Client: The target is phosphoribosyl-ATP pyrophosphatase from Methanococcus maripaludis: MNVLKEVYSTIEKRIQEKPEGSYVVKITTDDKKTAVNKICEKVGEEAAEVILAAKDNNKAEIIYESADLIFHTMVLLAKSGITYEELSEEFKKRMK

The starting antibody Fv, numbered sequentially along each chain, is: VH: EVQLVESGGGLVQPGRSLRLSCTASGFTFSDYWMSWVRQAPGKGLEWVAEIMTKAYSYHTEYAESVKGRFTISRDDSKSIVYLQMNSLRTEDTALYYCTRIVREYLGLFEPIAYYMDVWGKGTTVTVSS VL: DIQMTQSPSSVSASVGDRVTITCRASQSVIDGVNWYQQKPGKAPKLLIYADNRLQSGVPSRFSGSGSGTDFTLTISSLQPEDFASYFCQQRSLFKWTFGGGTKVEME

Consultant: All structures and binding outcomes discussed here are computed predictions, not measurements.

Client: The first round combines VH Glu110→Ile, VH Ile112→Tyr and VL Ser92→Asn. The old residues respectively graze target Tyr23, rest on Tyr64 and graze Glu45. What is expected relative to the start?

Consultant: Binding is likely comparable, so the start remains the parent, the design we build on. VH Tyr112 adds a hydrogen bond to target Tyr64 and contact with Asp68, while VH Arg103 loses its salt bridge to target Glu49, perhaps offsetting them.

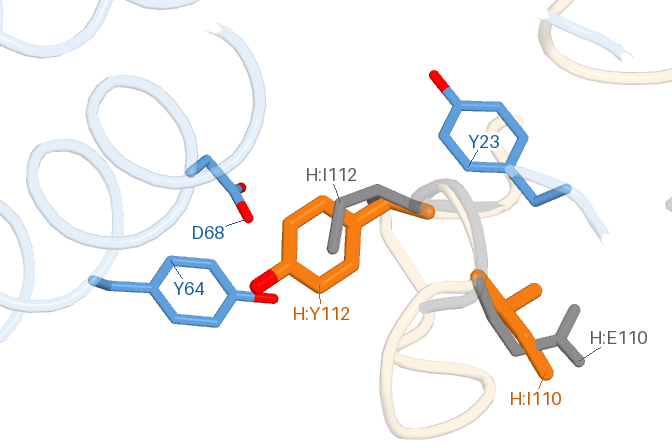
VH Ile112→Tyr and Glu110→Ile near target Tyr23, Tyr64 and Asp68, with old side chains gray, new ones orange and target residues blue. Each close-up shows one of several predicted models, with close polar atoms joined by dashes; some don't hold up in repeat predictions, and the text doesn't count them.

Client: Briefly, what does VH Ile112→Lys, at that CDR-H3 contact with target Tyr64, do to binding?

Consultant: It is predicted to improve it, and this becomes the parent. Lysine still lies against target Tyr64 and forms salt bridges with Glu46, Glu49, Glu65 and Asp68, though VH Arg103 loses Glu49. Its hydrocarbon stem probably replaces isoleucine's packing while its positive tip complements the acidic cluster.

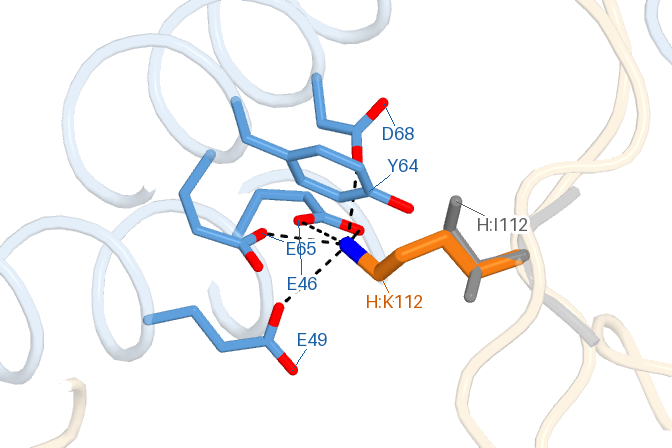
VH Ile112→Lys with target Glu46, Glu49, Tyr64, Glu65 and Asp68.

Client: How does VH Ala55→Ser with VL Ile30→Val and Leu93→Gly rank? Alanine touches target Asn58; isoleucine, Tyr23, Lys38 and Lys42; leucine, Glu41 and Glu45.

Consultant: Level with the parent in predicted binding. Serine adds contact with target Glu61, valine loses Tyr23, and glycine gives up leucine's packing. The backbone hydrogen bond to target Glu45 survives, which may explain why glycine is tolerated.

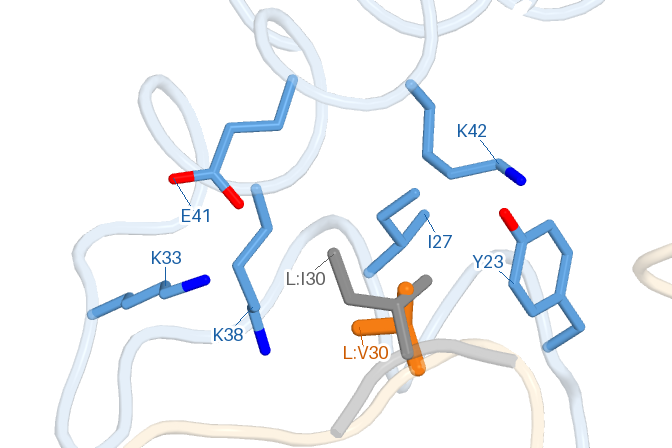
VL Ile30→Val near target Tyr23, Lys38 and Lys42.

Client: VH Met52 in CDR-H2 rests on target Leu52. Does Met52→Arg change how favourable binding is?

Consultant: It is computed to be unaffected. Arginine pairs with target Glu49, but VH Lys112 and Tyr114 lose their bonds to it, so the glutamate seems merely to change partners.

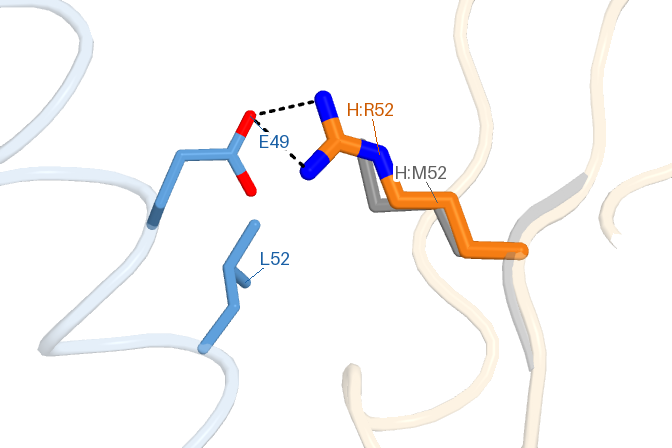
VH Met52→Arg with target Glu49 and Leu52.

Client: Would VH Leu108→Met with VL Gln27→Asp and Ile30→Arg be preferred? Leucine touches target Val7; glutamine, Lys33; isoleucine, Tyr23, Lys38 and Lys42.

Consultant: No, neither variant nor parent is predicted to bind better. Methionine meets target Phe71, aspartate pairs with Lys33 and arginine with Glu41. Arginine also approaches target Lys33, and that repulsion may offset the gains.

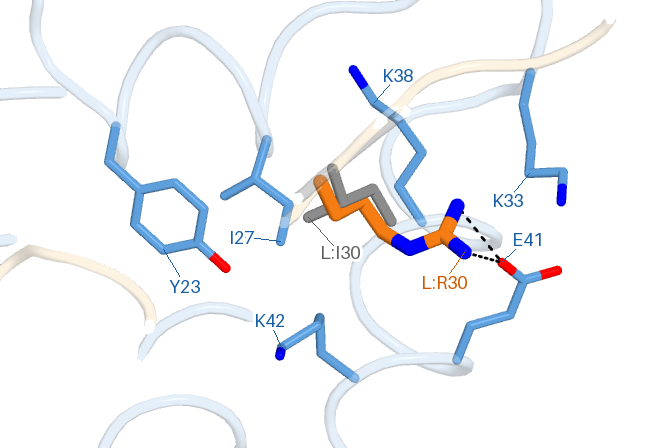
VL Ile30→Arg near target Lys33, Lys38, Glu41 and Lys42.

Client: What is expected from VH Met52→Arg and Ala55→Ser together, at the contacts with target Leu52 and Asn58?

Consultant: Binding likely comparable to the parent's. Serine hydrogen-bonds to target Glu61, but arginine again displaces other partners of Glu49, and VH Tyr56 leaves target Leu52. It looks like an even trade.

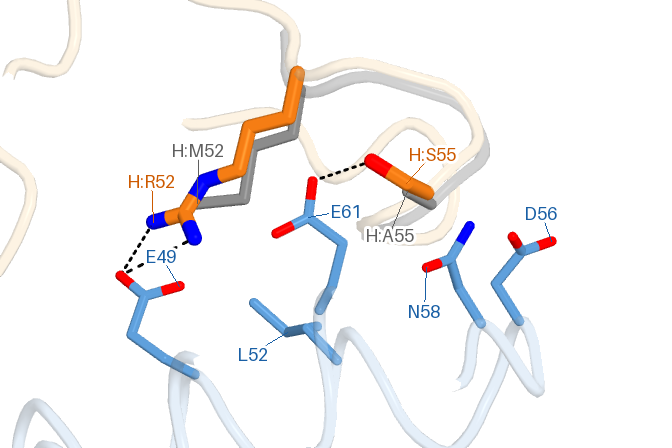
VH Ala55→Ser and Met52→Arg with target Glu49, Leu52, Asn58 and Glu61.

Client: And VH Ser57→His with VL Ile30→Trp? Serine hydrogen-bonds to the backbone of target Leu52; isoleucine lies against Tyr23, Lys38 and Lys42.

Consultant: The pair impairs predicted binding. Histidine exchanges that bond for contact with target Lys55, while tryptophan settles on Glu41 and Lys42. Either ring may be too bulky.

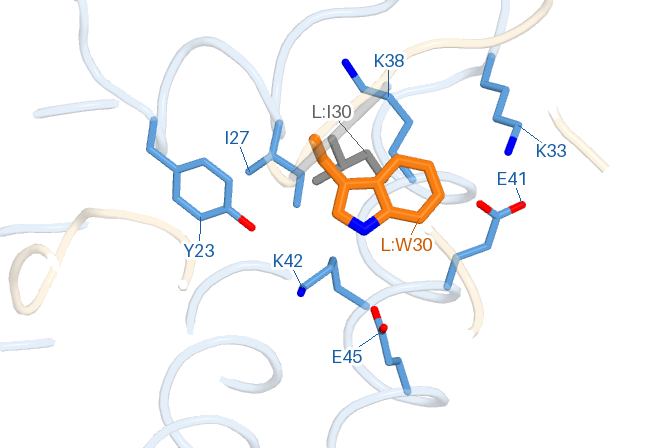
VL Ile30→Trp near target Tyr23, Lys38, Glu41 and Lys42.

Client: Where does VH Trp33→Tyr with VL Phe94→Asn rank? Tryptophan skims target Glu49; phenylalanine covers Glu45, Ala48 and Glu49.

Consultant: Level with the parent, as modelled. Both new residues only brush target Glu49. The contacts do not explain why losing the phenylalanine's packing costs so little.

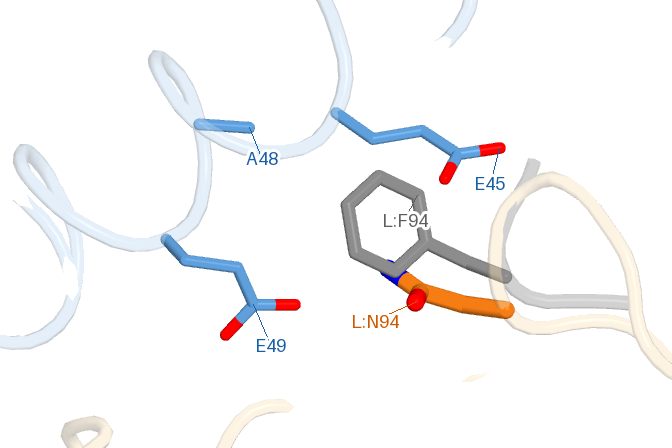
VL Phe94→Asn with target Glu45, Ala48 and Glu49.

Client: How does VL Ile30→Lys alone, at the CDR-L1 contact with target Tyr23, Lys38 and Lys42, affect the favourability of binding?

Consultant: It is predicted to go down. Lysine gains target Ile27 and a salt bridge to Glu41 but loses Tyr23, and VL Gln27 and Ser28 release target Lys33. A positive charge probably sits poorly among these lysines.

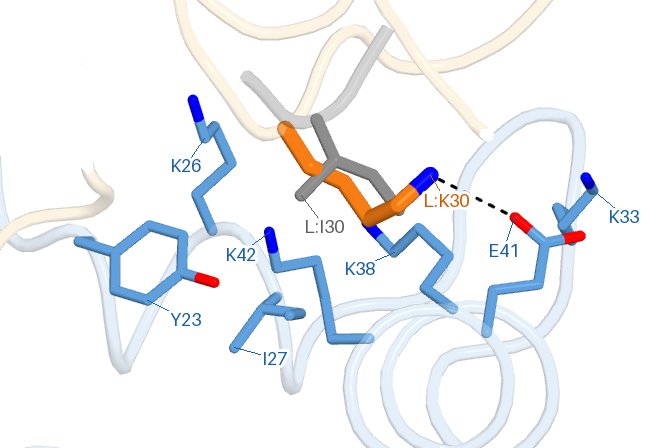
VL Ile30→Lys near target Ile27, Lys33, Lys38, Glu41 and Lys42.

Client: Would VH Lys54→Ser with Ser57→Trp be preferred? The lysine pairs with target Asp56, and the old serine bonds to Leu52's backbone.

Consultant: No, the parent is expected to bind better. Both interactions disappear, and tryptophan leans on target Lys55. A new backbone bond from VH Ala55 to target Asp56 apparently cannot compensate.

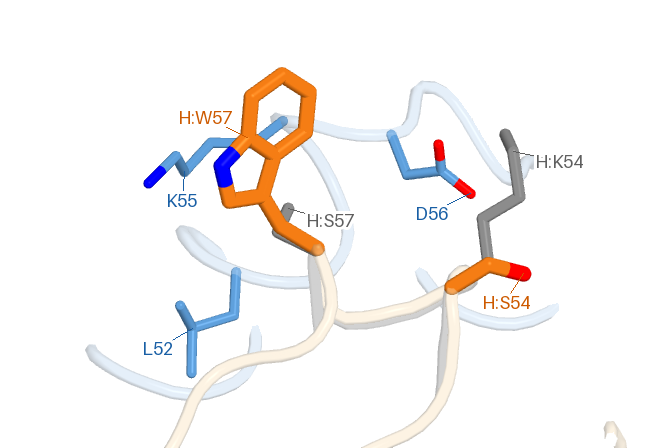
VH Ser57→Trp and Lys54→Ser with target Leu52, Lys55 and Asp56.

Client: VL Ser92 in CDR-L3 hardly reaches target Glu45. What is expected of Ser92→Asn alone?

Consultant: Likely comparable binding. Asparagine hydrogen-bonds to target Glu41, but VL Ile30, Leu93 and Phe94 each lose some packing, plausibly cancelling the benefit.

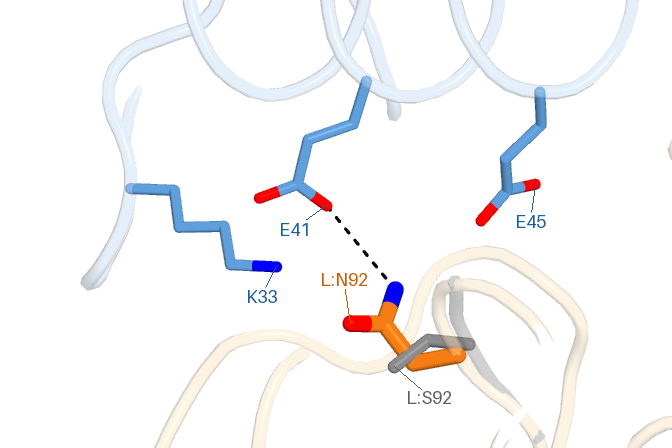
VL Ser92→Asn with target Lys33, Glu41 and Glu45.

Client: What about VH His59→Leu with VL Gln27→Glu and Leu93→Lys? Histidine touches target Leu52; glutamine, Lys33; the old leucine, Glu41 and Glu45.

Consultant: They impair modelled binding. Glutamate pairs with target Lys33 but nears Glu41, while the new lysine nears Lys33. VH Leu59 keeps target Leu52, but VH Met52 loses it. Like charges or lost packing could be responsible.

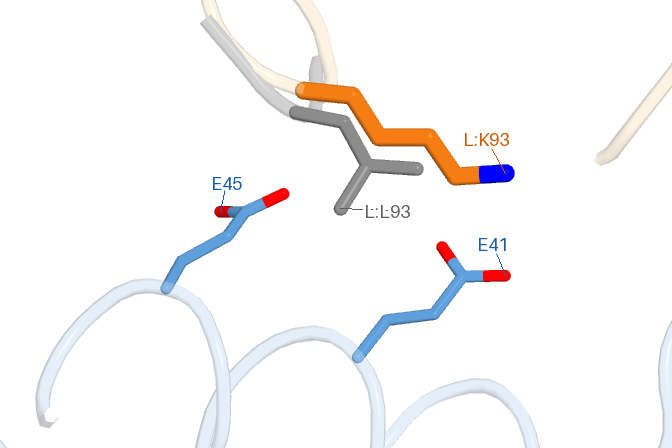
VL Leu93→Lys with target Glu41 and Glu45.

Client: How do VH Ala55→Leu, VH Phe109→Ile and VL Ser92→His rank together? Alanine touches target Asn58; phenylalanine spans Val7, Thr10, Arg14 and Phe71; serine grazes Glu45.

Consultant: Below the parent, by prediction. Leucine and histidine add hydrogen bonds, but isoleucine misses target Val7 and Arg14, and VH Lys54 and Tyr56 lose bonds to target Asp56 and Glu61. The missing ring may matter, though its effect is not isolated.

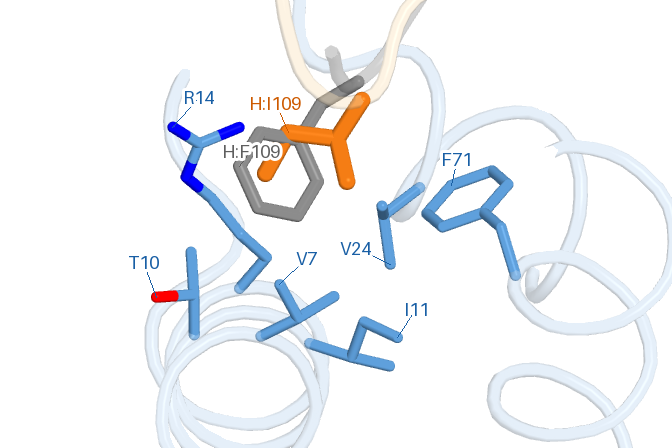
VH Phe109→Ile near target Val7, Thr10, Arg14 and Phe71.

Client: How favourable is binding with VH Lys54→Trp, VH His59→Leu and VL Ser28→Asp? Lysine pairs with target Asp56, histidine touches Leu52, and serine hydrogen-bonds to Asp31 and Lys33.

Consultant: Predicted favourability falls sharply. Tryptophan lies on target Asp56 and Asn58 without the salt bridge, and aspartate pairs with Lys38 but approaches Asp31. Leucine keeps target Leu52, while VH Met52 and Ser57 lose their hold on it. Disturbing both loops probably compounds the cost.

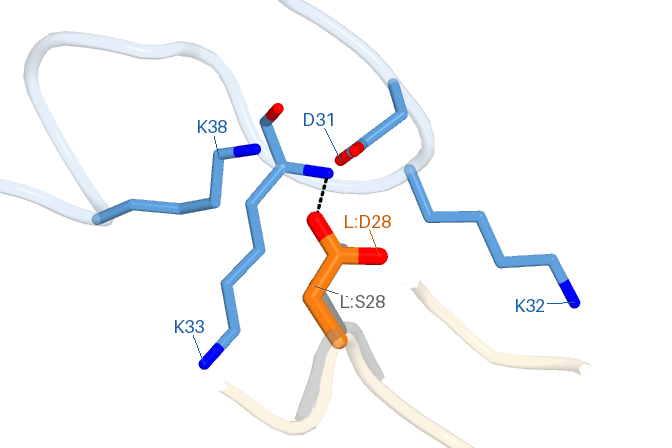
VL Ser28→Asp near target Asp31, Lys33 and Lys38.

Client: Would VL Ile30→Arg alone be preferred at the contact with target Tyr23, Lys38 and Lys42?

Consultant: No, the parent is predicted to bind slightly better. Arginine bridges to target Glu41 and Glu45 but nears Lys33, which VL Ser28 releases. As with lysine, the positive surroundings may outweigh the salt bridges.

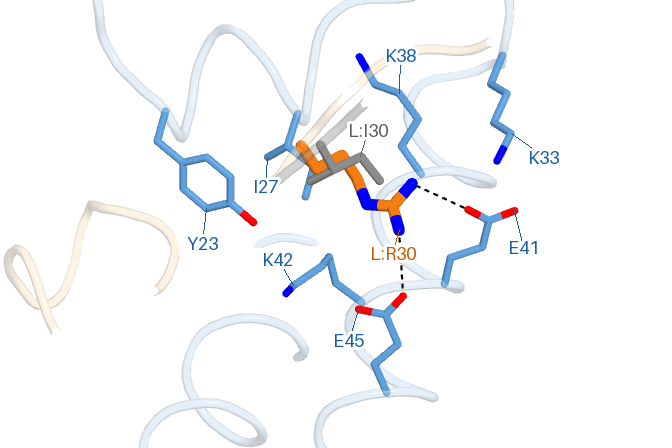
VL Ile30→Arg near target Lys33, Glu41 and Glu45.

Client: What is expected from VH Met52→Arg with VL Gly32→Ser? Methionine touches target Leu52; glycine has no stable contact.

Consultant: Likely slightly improved binding, and this becomes the parent. Arginine again takes over target Glu49. Serine makes no lasting contact, but neighbouring VL Asp31 gains a backbone hydrogen bond to target Lys26. Since arginine alone is neutral, serine may help indirectly by shaping CDR-L1.

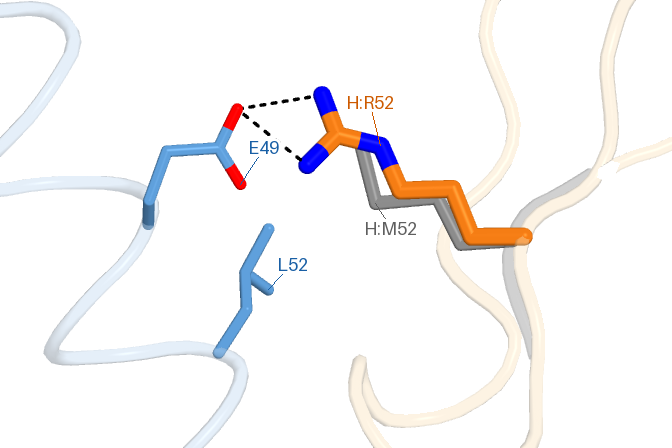
VH Met52→Arg beside target Glu49 and Leu52.

Client: And VH Tyr105→Trp, VH Leu108→Ile and VL Leu93→Asn? In this parent they respectively touch target Tyr64; Val7 and Phe71; and Glu41 and Glu45.

Consultant: No predicted effect. Tryptophan adds target Asp68, isoleucine loses Val7, and asparagine keeps only the backbone bond to Glu45. The packing changes may balance out.

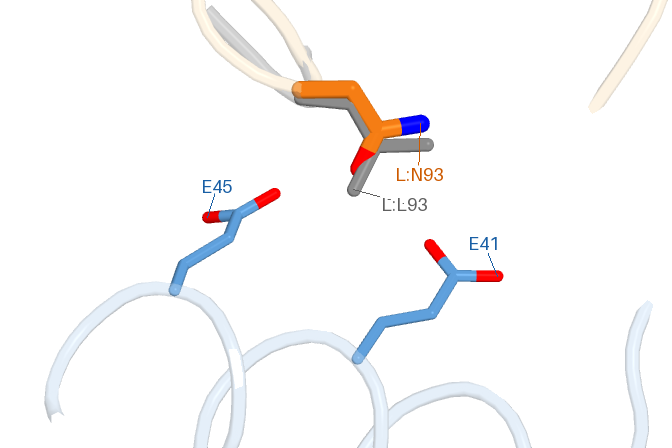
VL Leu93→Asn with target Glu41 and Glu45.

Client: Where does VH Leu106→Phe with VL Leu93→Asn rank? The first leucine has no persistent contact; the second touches target Glu41 and Glu45.

Consultant: Level with the parent in computed binding. Phenylalanine finds no steady partner, and asparagine retains the backbone bond to target Glu45, again suggesting that leucine's packing there is dispensable.

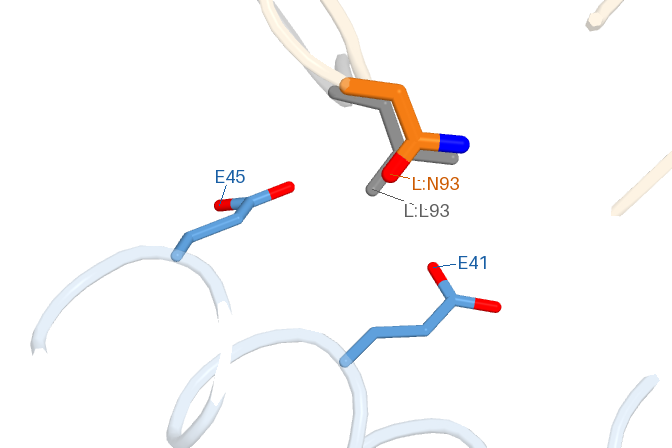
VL Leu93→Asn beside target Glu41 and Glu45.

Client: How do VH Ala55→Ser, VH Ile101→Leu and VL Val29→Ile affect the favourability of binding? Alanine touches target Asn58, the old isoleucine has no stable contact, and valine skims target Lys26.

Consultant: It is predicted to rise slightly, making this the parent. Serine hydrogen-bonds to target Glu61, the other two gain no contacts, and VL Phe94 settles against target Glu49. The bond may help, but earlier combinations containing this serine show no gain, so credit belongs to the set.

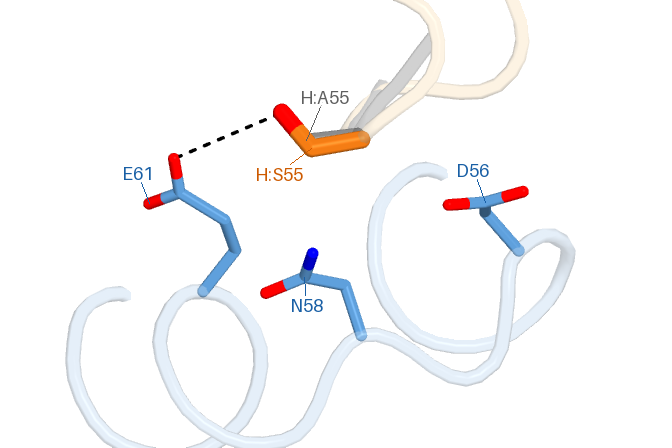
VH Ala55→Ser with target Asp56, Asn58 and Glu61.

Client: Which design is best overall?

Consultant: The one carrying VH Met52→Arg, Ala55→Ser, Ile101→Leu and Ile112→Lys, with VL Val29→Ile and Gly32→Ser. It is predicted to bind far better than the start, with moderate confidence in the modelled interface. Its sequence is: VH: EVQLVESGGGLVQPGRSLRLSCTASGFTFSDYWMSWVRQAPGKGLEWVAEIRTKSYSYHTEYAESVKGRFTISRDDSKSIVYLQMNSLRTEDTALYYCTRLVREYLGLFEPKAYYMDVWGKGTTVTVSS VL: DIQMTQSPSSVSASVGDRVTITCRASQSIIDSVNWYQQKPGKAPKLLIYADNRLQSGVPSRFSGSGSGTDFTLTISSLQPEDFASYFCQQRSLFKWTFGGGTKVEME

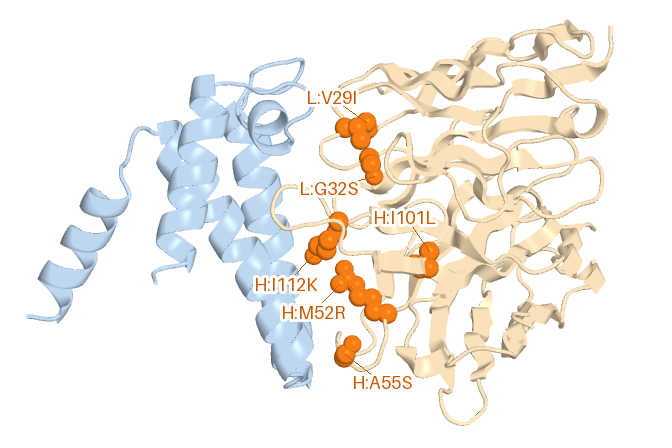
The final complex, with the target pale blue, the binder pale orange and substituted side chains as orange spheres.

Client: What does this target want from a binder?

Consultant: The predictions most clearly favor lysine at VH 112, lying along target Tyr64 with its charge among Glu46, Glu65 and Asp68. VH Arg103 and Arg52 engage the same acidic face, though a charge that only displaces existing partners seems to add little.

In CDR-H2, they favor keeping VH Lys54 for target Asp56, a small hydrogen-bonding serine at VH 57, and VH His59 against target Leu52. In CDR-H3, they favor aromatic VH Phe109 across target Val7, Thr10, Arg14 and Phe71. These preferences come from combined substitutions, so each is tentative. VH Ser55 and Tyr56 supply hydrogen bonds to target Glu61.

At VL 30, they favor an uncharged, branched side chain against target Lys38 and Lys42, while VL 93 seems to need mainly its backbone bond to target Glu45. They discourage rings at VH 57 and positive charge at VL 30. Where the target mixes acids and lysines, a new salt bridge often brings a like charge close too, and predicted binding does not improve.